Mutating a minibinder against an Actinomycetes DinB family protein

The target is a DinB family protein from Actinomycetes: MPVPTVGWLSWHMGWWWTVAMDHLGGRPPRQRTDVGWPGPGAPTIAWLRGLRAEWLGQLDRLTDADLDAPASFPWQDDAGHTVGHMLAWVNAELMKNVAEIGQLRLLRVAGRG

The starting binder, our first baseline, is: MSKLEFAKKAFLIIINVLRGNDDSSTFKPVYDGDTLTLTLTLEYKDDDGNTKTATLTATITRKDDGTFDNADDPNYDFPLKFDD

Modelled complex:
Amino acid sequence: MPVPTVGWLSWHMGWWWTVAMDHLGGRPPRQRTDVGWPGPGAPTIAWLRGLRAEWLGQLDRLTDADLDAPASFPWQDDAGHTVGHMLAWVNAELMKNVAEIGQLRLLRVAGRG
Amino acid sequence: MSKLEFAKKAFLIIINVLRGNDDSSTFKPVYDGDTLTLTLTLEYKDDDGNTKTATLTATITRKDDGTFDNADDPNYDFPLKFDD
């Protein structure tokens, strides 16, 4: 696949987000193959809304002290990454995926050649 | 404003942009060749009621195979820093 599609980007966002929630919730992280794309349009929108609601629930249960705890996601090293670093990473990844989707809309408009 | 409250507010702004909302002035893409730099600026009130800003910056690079770099970059550096 030479250029990511909106479908791939929405699945990719749902996948990393699901894994992040598994790590923050202290459960075994789901594998890439365990996270399926639910299809275009309404099913994917509903899926992402569910992820948003679960994520906000997890954030509401955290305290500031929890942010200093070690995190193993997304970095696999022992370089001192914390839950706070993971939260910043989640926001940065979401921002990147949102912008990538926006970029694809612009390329569709510009690609009339 | 706590680090946790900031993380939550940033998340809500970013996800609201995905919905196609009106807050485009706070989410500013800049393209340079194969590199896209993204900046999100947040306003918040400190304990004294003063308006403060924080900036979250991320960079992605399109690869030759048409895919994008992802979160596996171990040197990924946020401009939004949590205190040591």
């Amino acid at each position: 696949m030479p250029v990511p599609t909106v479908g791939w980007l929405s699945w990719h966002m749902g996948w990393w987000w699901t894994v992040a929630m598994d790590h923050l919730g202290g459960r075994p992280p789901r594998q890439r193959t365990d996270v399926g794309w639910p299809g275009p349009g309404a099913p994917t929108i509903a899926w992402l809304r569910g992820l948003r609601a679960e994520w906000l629930g997890q954030l509401d249960r955290l305290t500031d002290a929890d942010l200093d705890a070690p995190a193993s996601f997304p970095w696999q090293d022992d370089a001192g990454h914390t839950v706070g670093h993971m939260l910043a990473w989640v926001n940065a990844e979401l921002m990147k995926n949102v912008a990538e989707i926006g970029q694809l809309r612009l390329l569709r408009v510009a690609g009339r050649g | 404003m706590s680090k946790l409250e900031f993380a939550k507010k940033a998340f809500l702004i970013i996800i609201n942009v995905l919905r196609g909302n009106d807050d485009s002035s706070t989410f500013k893409p800049v393209y340079d060749g194969d590199t896209l730099t993204l900046t999100l600026t947040l306003e918040y009130k400190d304990d004294d009621g003063n308006t403060k800003t924080a900036t979250l910056t991320a960079t992605i690079t399109r690869k030759d195979d048409g895919t994008f770099d992802n979160a596996d970059d171990p040197n990924y550096d946020f401009p939004l820093k949590f205190d040591d």

All structures and binding outcomes here are computed predictions, with no experimental measurements behind them.

Round 1. What does Lys3Leu + Thr57Ile + Gly66Lys do to the binder? On the target, Lys3 grazes Asp64 and Leu67, Thr57 grazes Met95, and Gly66 grazes Val3.

Prediction: It comes out behind, with no reliable bound structure. Such faint original contacts don't explain why.

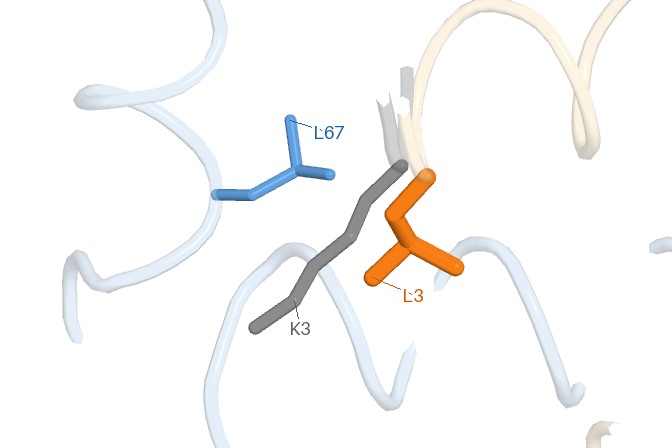
Lys3Leu near target Leu67, with the old side chain gray, the new one orange and target residues blue. Each close-up shows one of several predicted models, with close polar atoms joined by dashes; the description keeps to bonds found in a majority of the models.

Round 2. What about Leu4Ser + Leu36Phe + Ala71Ser? Leu4, in the binder's helix, nestles against target Leu62, Thr63 and Leu67; the other two hardly reach the target.

Prediction: Predicted affinity decreases, and the binder's placement becomes uncertain. Serine may leave that mostly nonpolar patch uncovered, though any of the mutations could contribute.

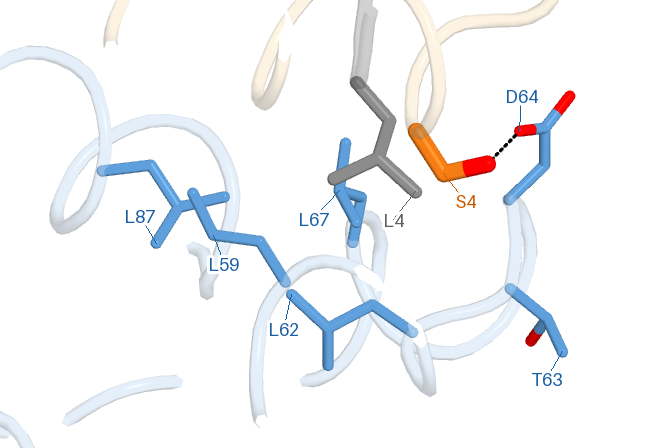
Leu4Ser beside target Leu62, Thr63 and Leu67.

Round 3. How does Leu4Ala + Ala10Ser fare? It trims the same leucine and adds a hydroxyl where Ala10 skims target Asn91.

Prediction: The pair is inferior by the score and cannot be placed reliably. Losing leucine's bulk is a plausible cause.

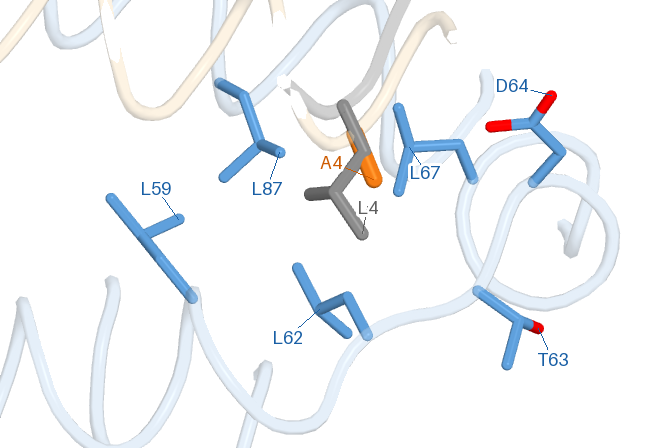
Leu4Ala beside target Leu62, Thr63 and Leu67.

Round 4. What happens with Leu18Tyr, where the helix rests on target Met13 and Val98?

Prediction: Predicted binding is reduced, with no dependable pose. This nonpolar spot may not accommodate a larger ring with a polar tip.

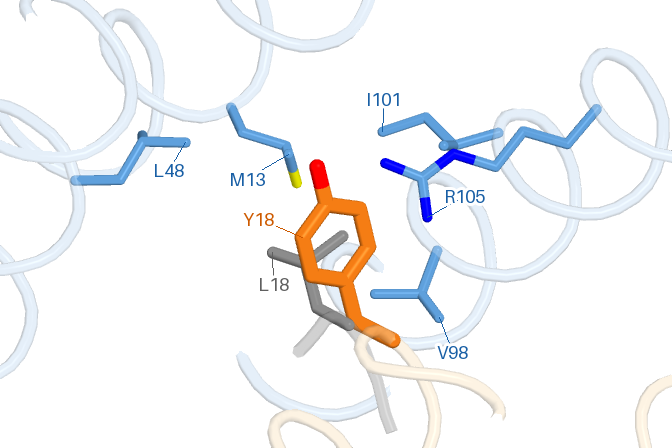
Leu18Tyr among target Met13, Val98 and Ile101.

Round 5. And Leu4Phe, which enlarges the side chain against target Leu62, Thr63 and Leu67?

Prediction: It is predicted to bind worse, and its position is unresolved. Phenylalanine is hydrophobic too, so the patch probably selects for shape as well.

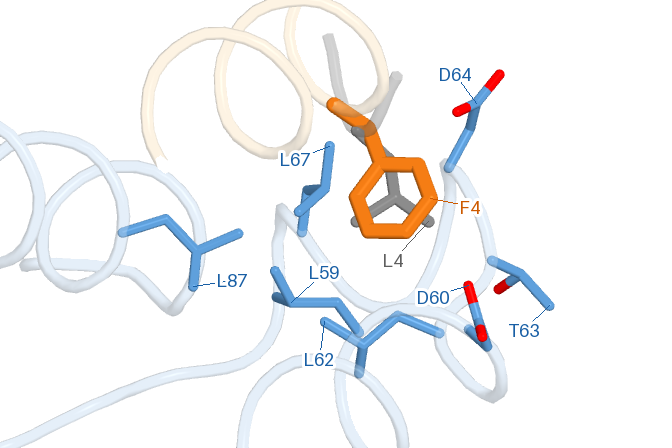
Leu4Phe beside target Leu62, Thr63 and Leu67.

Round 6. What follows from Ser2Glu + Ala58Lys? Ser2 hydrogen-bonds to target Asp64, and Ala58, on a strand, touches target Lys96.

Prediction: Predicted affinity decreases, and no trustworthy complex emerges. Each mutation puts a charge near a like charge, suggesting repulsion.

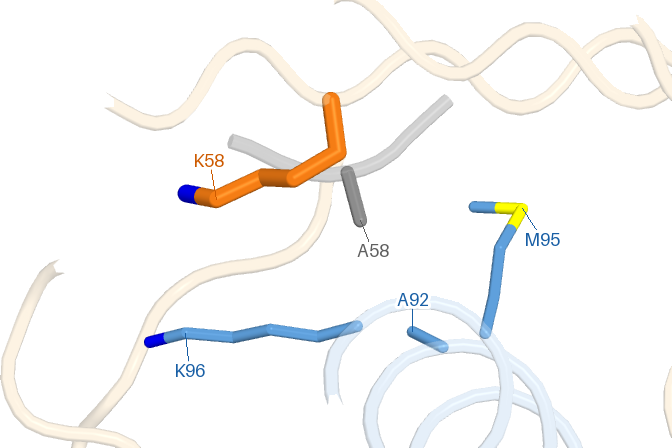
Ala58Lys near target Ala92, Met95 and Lys96.

Round 7. Does Tyr31Arg matter, at a strand position that only brushes target Gln103?

Prediction: It comes out ahead and becomes the baseline. Arg31 also just brushes Gln103, so its own contacts don't explain the gain. Elsewhere, binder Ile14 reaches target Val98, and binder Leu56 and Pro79 replace Tyr76 against target Ala92.

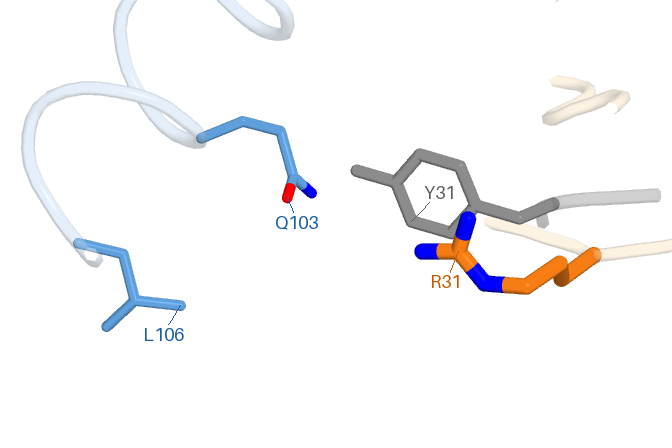
Tyr31Arg near target Gln103 and Leu106.

Round 8. What about the strand mutations Leu38Val + Phe68Tyr? Leu38 lies against target Met95 and Ala99, and Phe68 against target Glu100 and Gln103.

Prediction: This design is inferior by the score. The binder shifts; Val38 keeps its partners, but Tyr68 has no lasting contact, and binder Leu18 trades target Met13 for Ile101. Either mutation could drive the rearrangement.

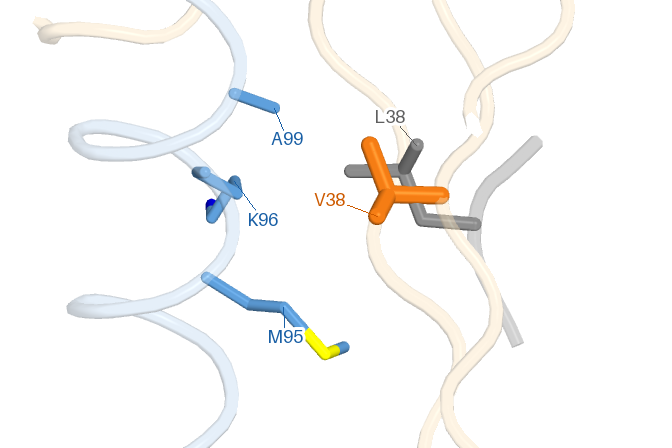
Leu38Val against target Met95, Lys96 and Ala99.

Round 9. How does Phe11Glu + Ile60Ala + Asn70Phe do? Helix residue Phe11 contacts target Trp17, Arg52, Trp55, Leu56 and Leu94. Ile60 meets target Lys96 and Glu100, while loop residue Asn70 makes only glancing contacts.

Prediction: Predicted binding is improved, and all three join the baseline. In a shifted pose, Glu11 forms a salt bridge with target Arg52 and still touches Leu56. Ala60 retains target Lys96, and Phe70 covers target Ala92, Glu93 and Lys96. Charge pairing and new loop packing may both help.

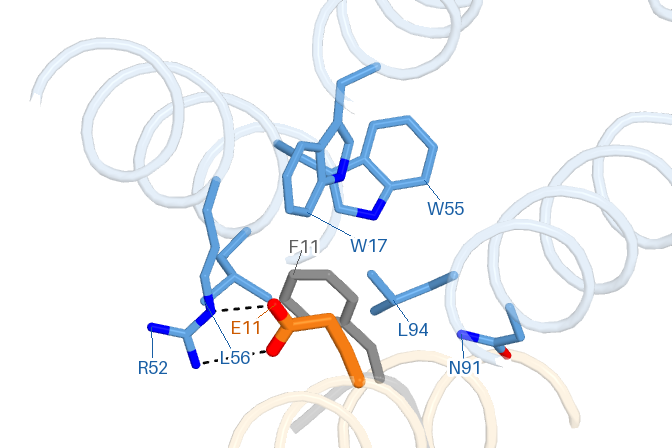
Phe11Glu among target Trp17, Arg52 and Leu56.

Round 10. What of Ala10Tyr + Ile14Trp in the helix? Ala10 skims target Asn91, and Ile14 sits on target Leu94, Met95 and Val98.

Prediction: Predicted affinity decreases sharply, leaving no credible pose. The large rings probably crowd the facing helices.

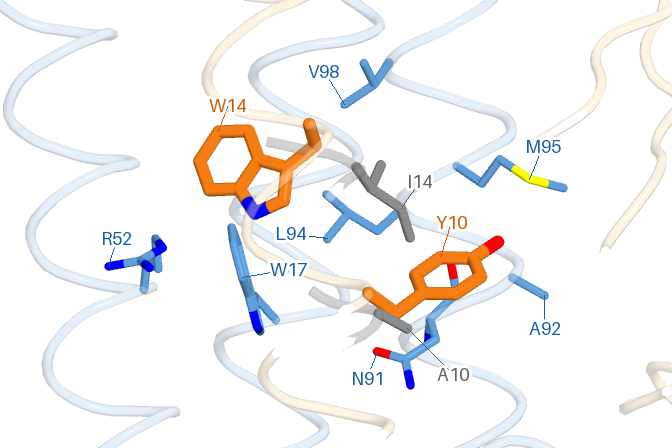
Ala10Tyr + Ile14Trp facing target Asn91, Leu94, Met95 and Val98.

Round 11. What does Thr67Tyr + Phe68Tyr change? Thr67 touches target Trp8; its strand neighbor Phe68 leans on target Lys96 and Glu100, with a backbone hydrogen bond to Lys96.

Prediction: The pair comes out behind. Tyr68 preserves the old contacts, and Tyr67 adds packing plus hydrogen bonds to target His12, Glu93 and Lys96. The contacts don't account for the loss.

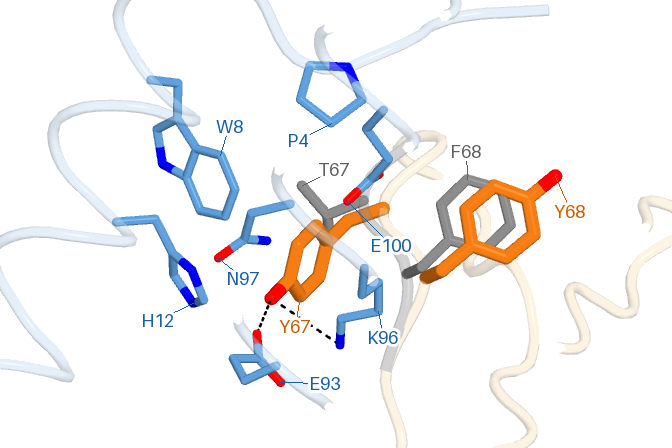
Thr67Tyr + Phe68Tyr near target Trp8, His12, Glu93, Lys96 and Glu100.

Round 12. And Phe70Asp, replacing the ring over target Ala92, Glu93 and Lys96?

Prediction: It is predicted to bind worse. Asp70 scarcely reaches target Lys96, and a new salt bridge from binder Arg62 to target Glu100 apparently cannot compensate. The ring's packing seems valuable, and target Glu93 may repel aspartate.

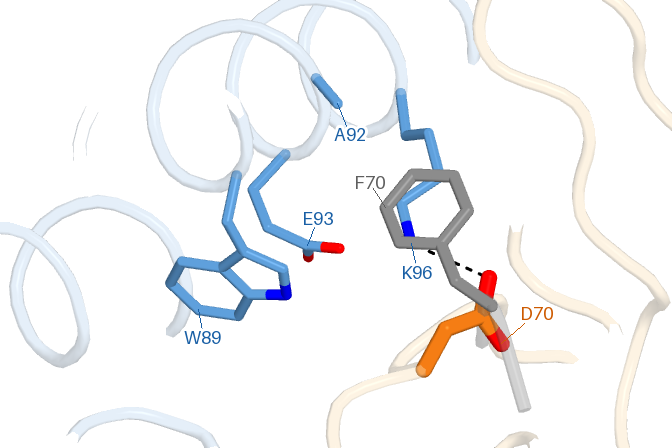
Phe70Asp beside target Ala92, Glu93 and Lys96.

Round 13. What happens with Glu11Tyr, where glutamate pairs with target Arg52 and touches Leu56?

Prediction: Predicted binding is reduced. Tyr11 packs broadly, including against target Trp17, Trp55 and Leu94, and hydrogen-bonds to the Arg52 backbone. However, the salt bridge disappears, and binder Ile14 and Leu18 lose target Val98 and Ile101, respectively. Those losses may outweigh the ring's contacts.

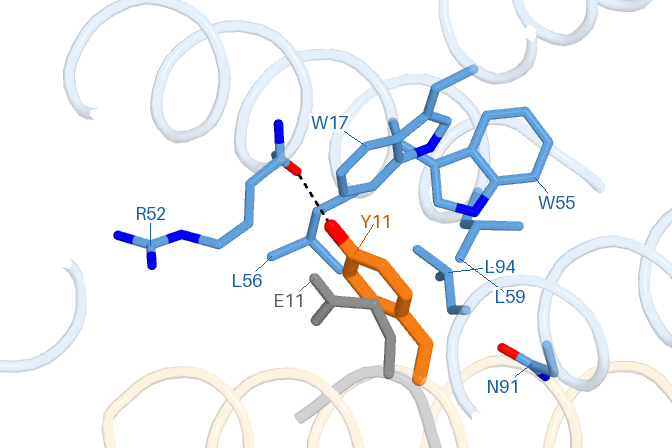
Glu11Tyr among target Trp17, Arg52, Trp55 and Leu94.

Round 14. How does Leu4Arg + Arg62Met fare? Leu4 occupies its target patch of Leu62, Thr63 and Leu67, while binder Arg62 touches target Met1.

Prediction: It comes out far behind. Met62 keeps its contact, and Arg4 hydrogen-bonds to the backbone of target Leu59 and Leu62, but binder Lys8 loses Leu59. A charge among leucines is the likelier liability.

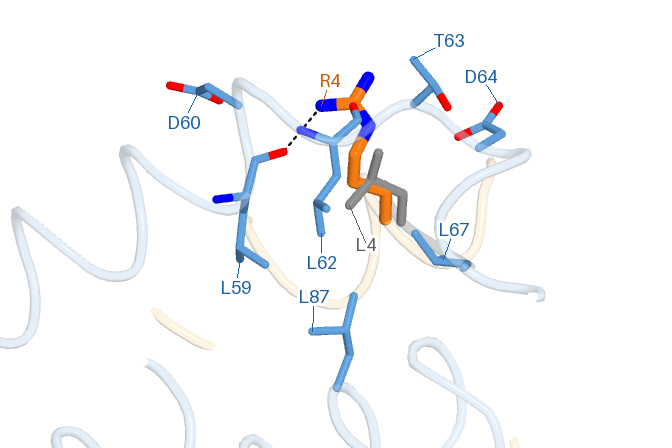
Leu4Arg among target Leu59, Leu62 and Leu67.

Round 15. What about Ile14Met + Arg31Thr + Leu36Ala? Ile14 rests on target Leu94, Met95 and Val98, Arg31 now lies against target Gln103, and Leu36 grazes target Lys96 and Ala99.

Prediction: The result is far inferior by the score, with no reliable placement. Losing isoleucine's branched shape could matter, but the effects cannot be separated.

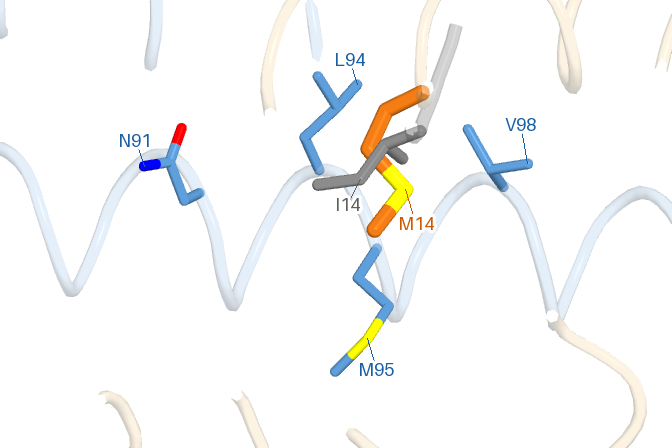
Ile14Met facing target Leu94, Met95 and Val98.

Round 16. What does Ala7Ile + Ala10Ser do? Helix residue Ala7 touches target Leu87 and makes a backbone hydrogen bond to target Asn91, which Ala10 skims.

Prediction: Predicted affinity increases, making this the baseline. Ile7 keeps those interactions and adds packing against target Ala88 and Asn91, while Ser10 hydrogen-bonds to Asn91. Both may tighten the fit. Ser10 also appears in round 3, which points to Leu4Ala as the problem there.

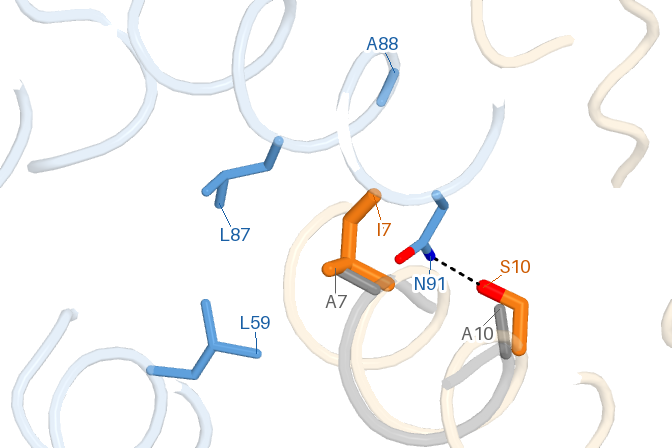
Ala7Ile + Ala10Ser against target Leu87, Ala88 and Asn91.

Round 17. And Val17Ile, which adds a carbon where the helix meets target Val98?

Prediction: It is predicted to bind worse. Ile17 keeps the same partner and binder Phe27 gains target Ala99, so the contacts offer no clear reason.

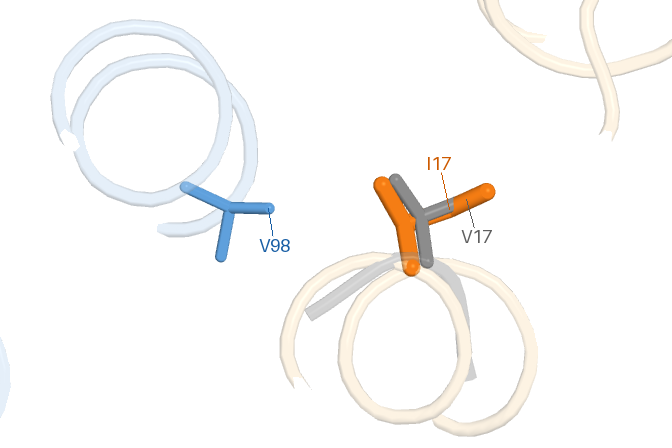
Val17Ile beside target Val98.

The best design comes from round 16 and is predicted to bind far better than the start. It carries Ala7Ile + Ala10Ser + Phe11Glu + Tyr31Arg + Ile60Ala + Asn70Phe: MSKLEFIKKSELIIINVLRGNDDSSTFKPVRDGDTLTLTLTLEYKDDDGNTKTATLTATATRKDDGTFDFADDPNYDFPLKFDD

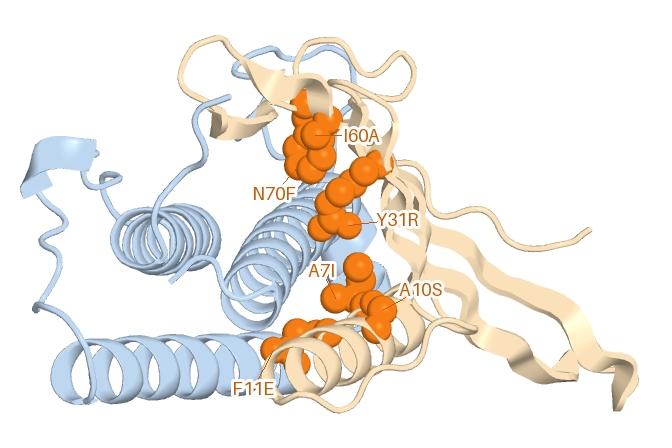
The final complex, with the target pale blue, the binder pale orange and side chains that differ from the start as orange spheres.

The predictions favor a binder helix lined with aliphatic side chains: Leu4 against target Leu62 and Leu67, Ile7 against target Leu87 and Ala88, and Ile14, Val17 and Leu18 around target Val98. Polar partners complete that face, with binder Ser2, Lys8, Ser10 and Glu11 meeting target Asp64, Asp60, Asn91 and Arg52, respectively. Beyond the helix, they favor Arg31 by target Gln103, and Phe68 and Phe70 around target Lys96. Single mutations support Leu4, Glu11, Val17, Leu18, Arg31 and Phe70; the rest are inferred from contacts or combined mutations.

The predictions disfavor aromatic replacements at binder positions 4, 11 and 18, isoleucine at 17 and aspartate at 70. Less directly, they argue against small or charged residues at 4, bulky rings at 10 and 14, and like charges beside target Asp64 or Lys96.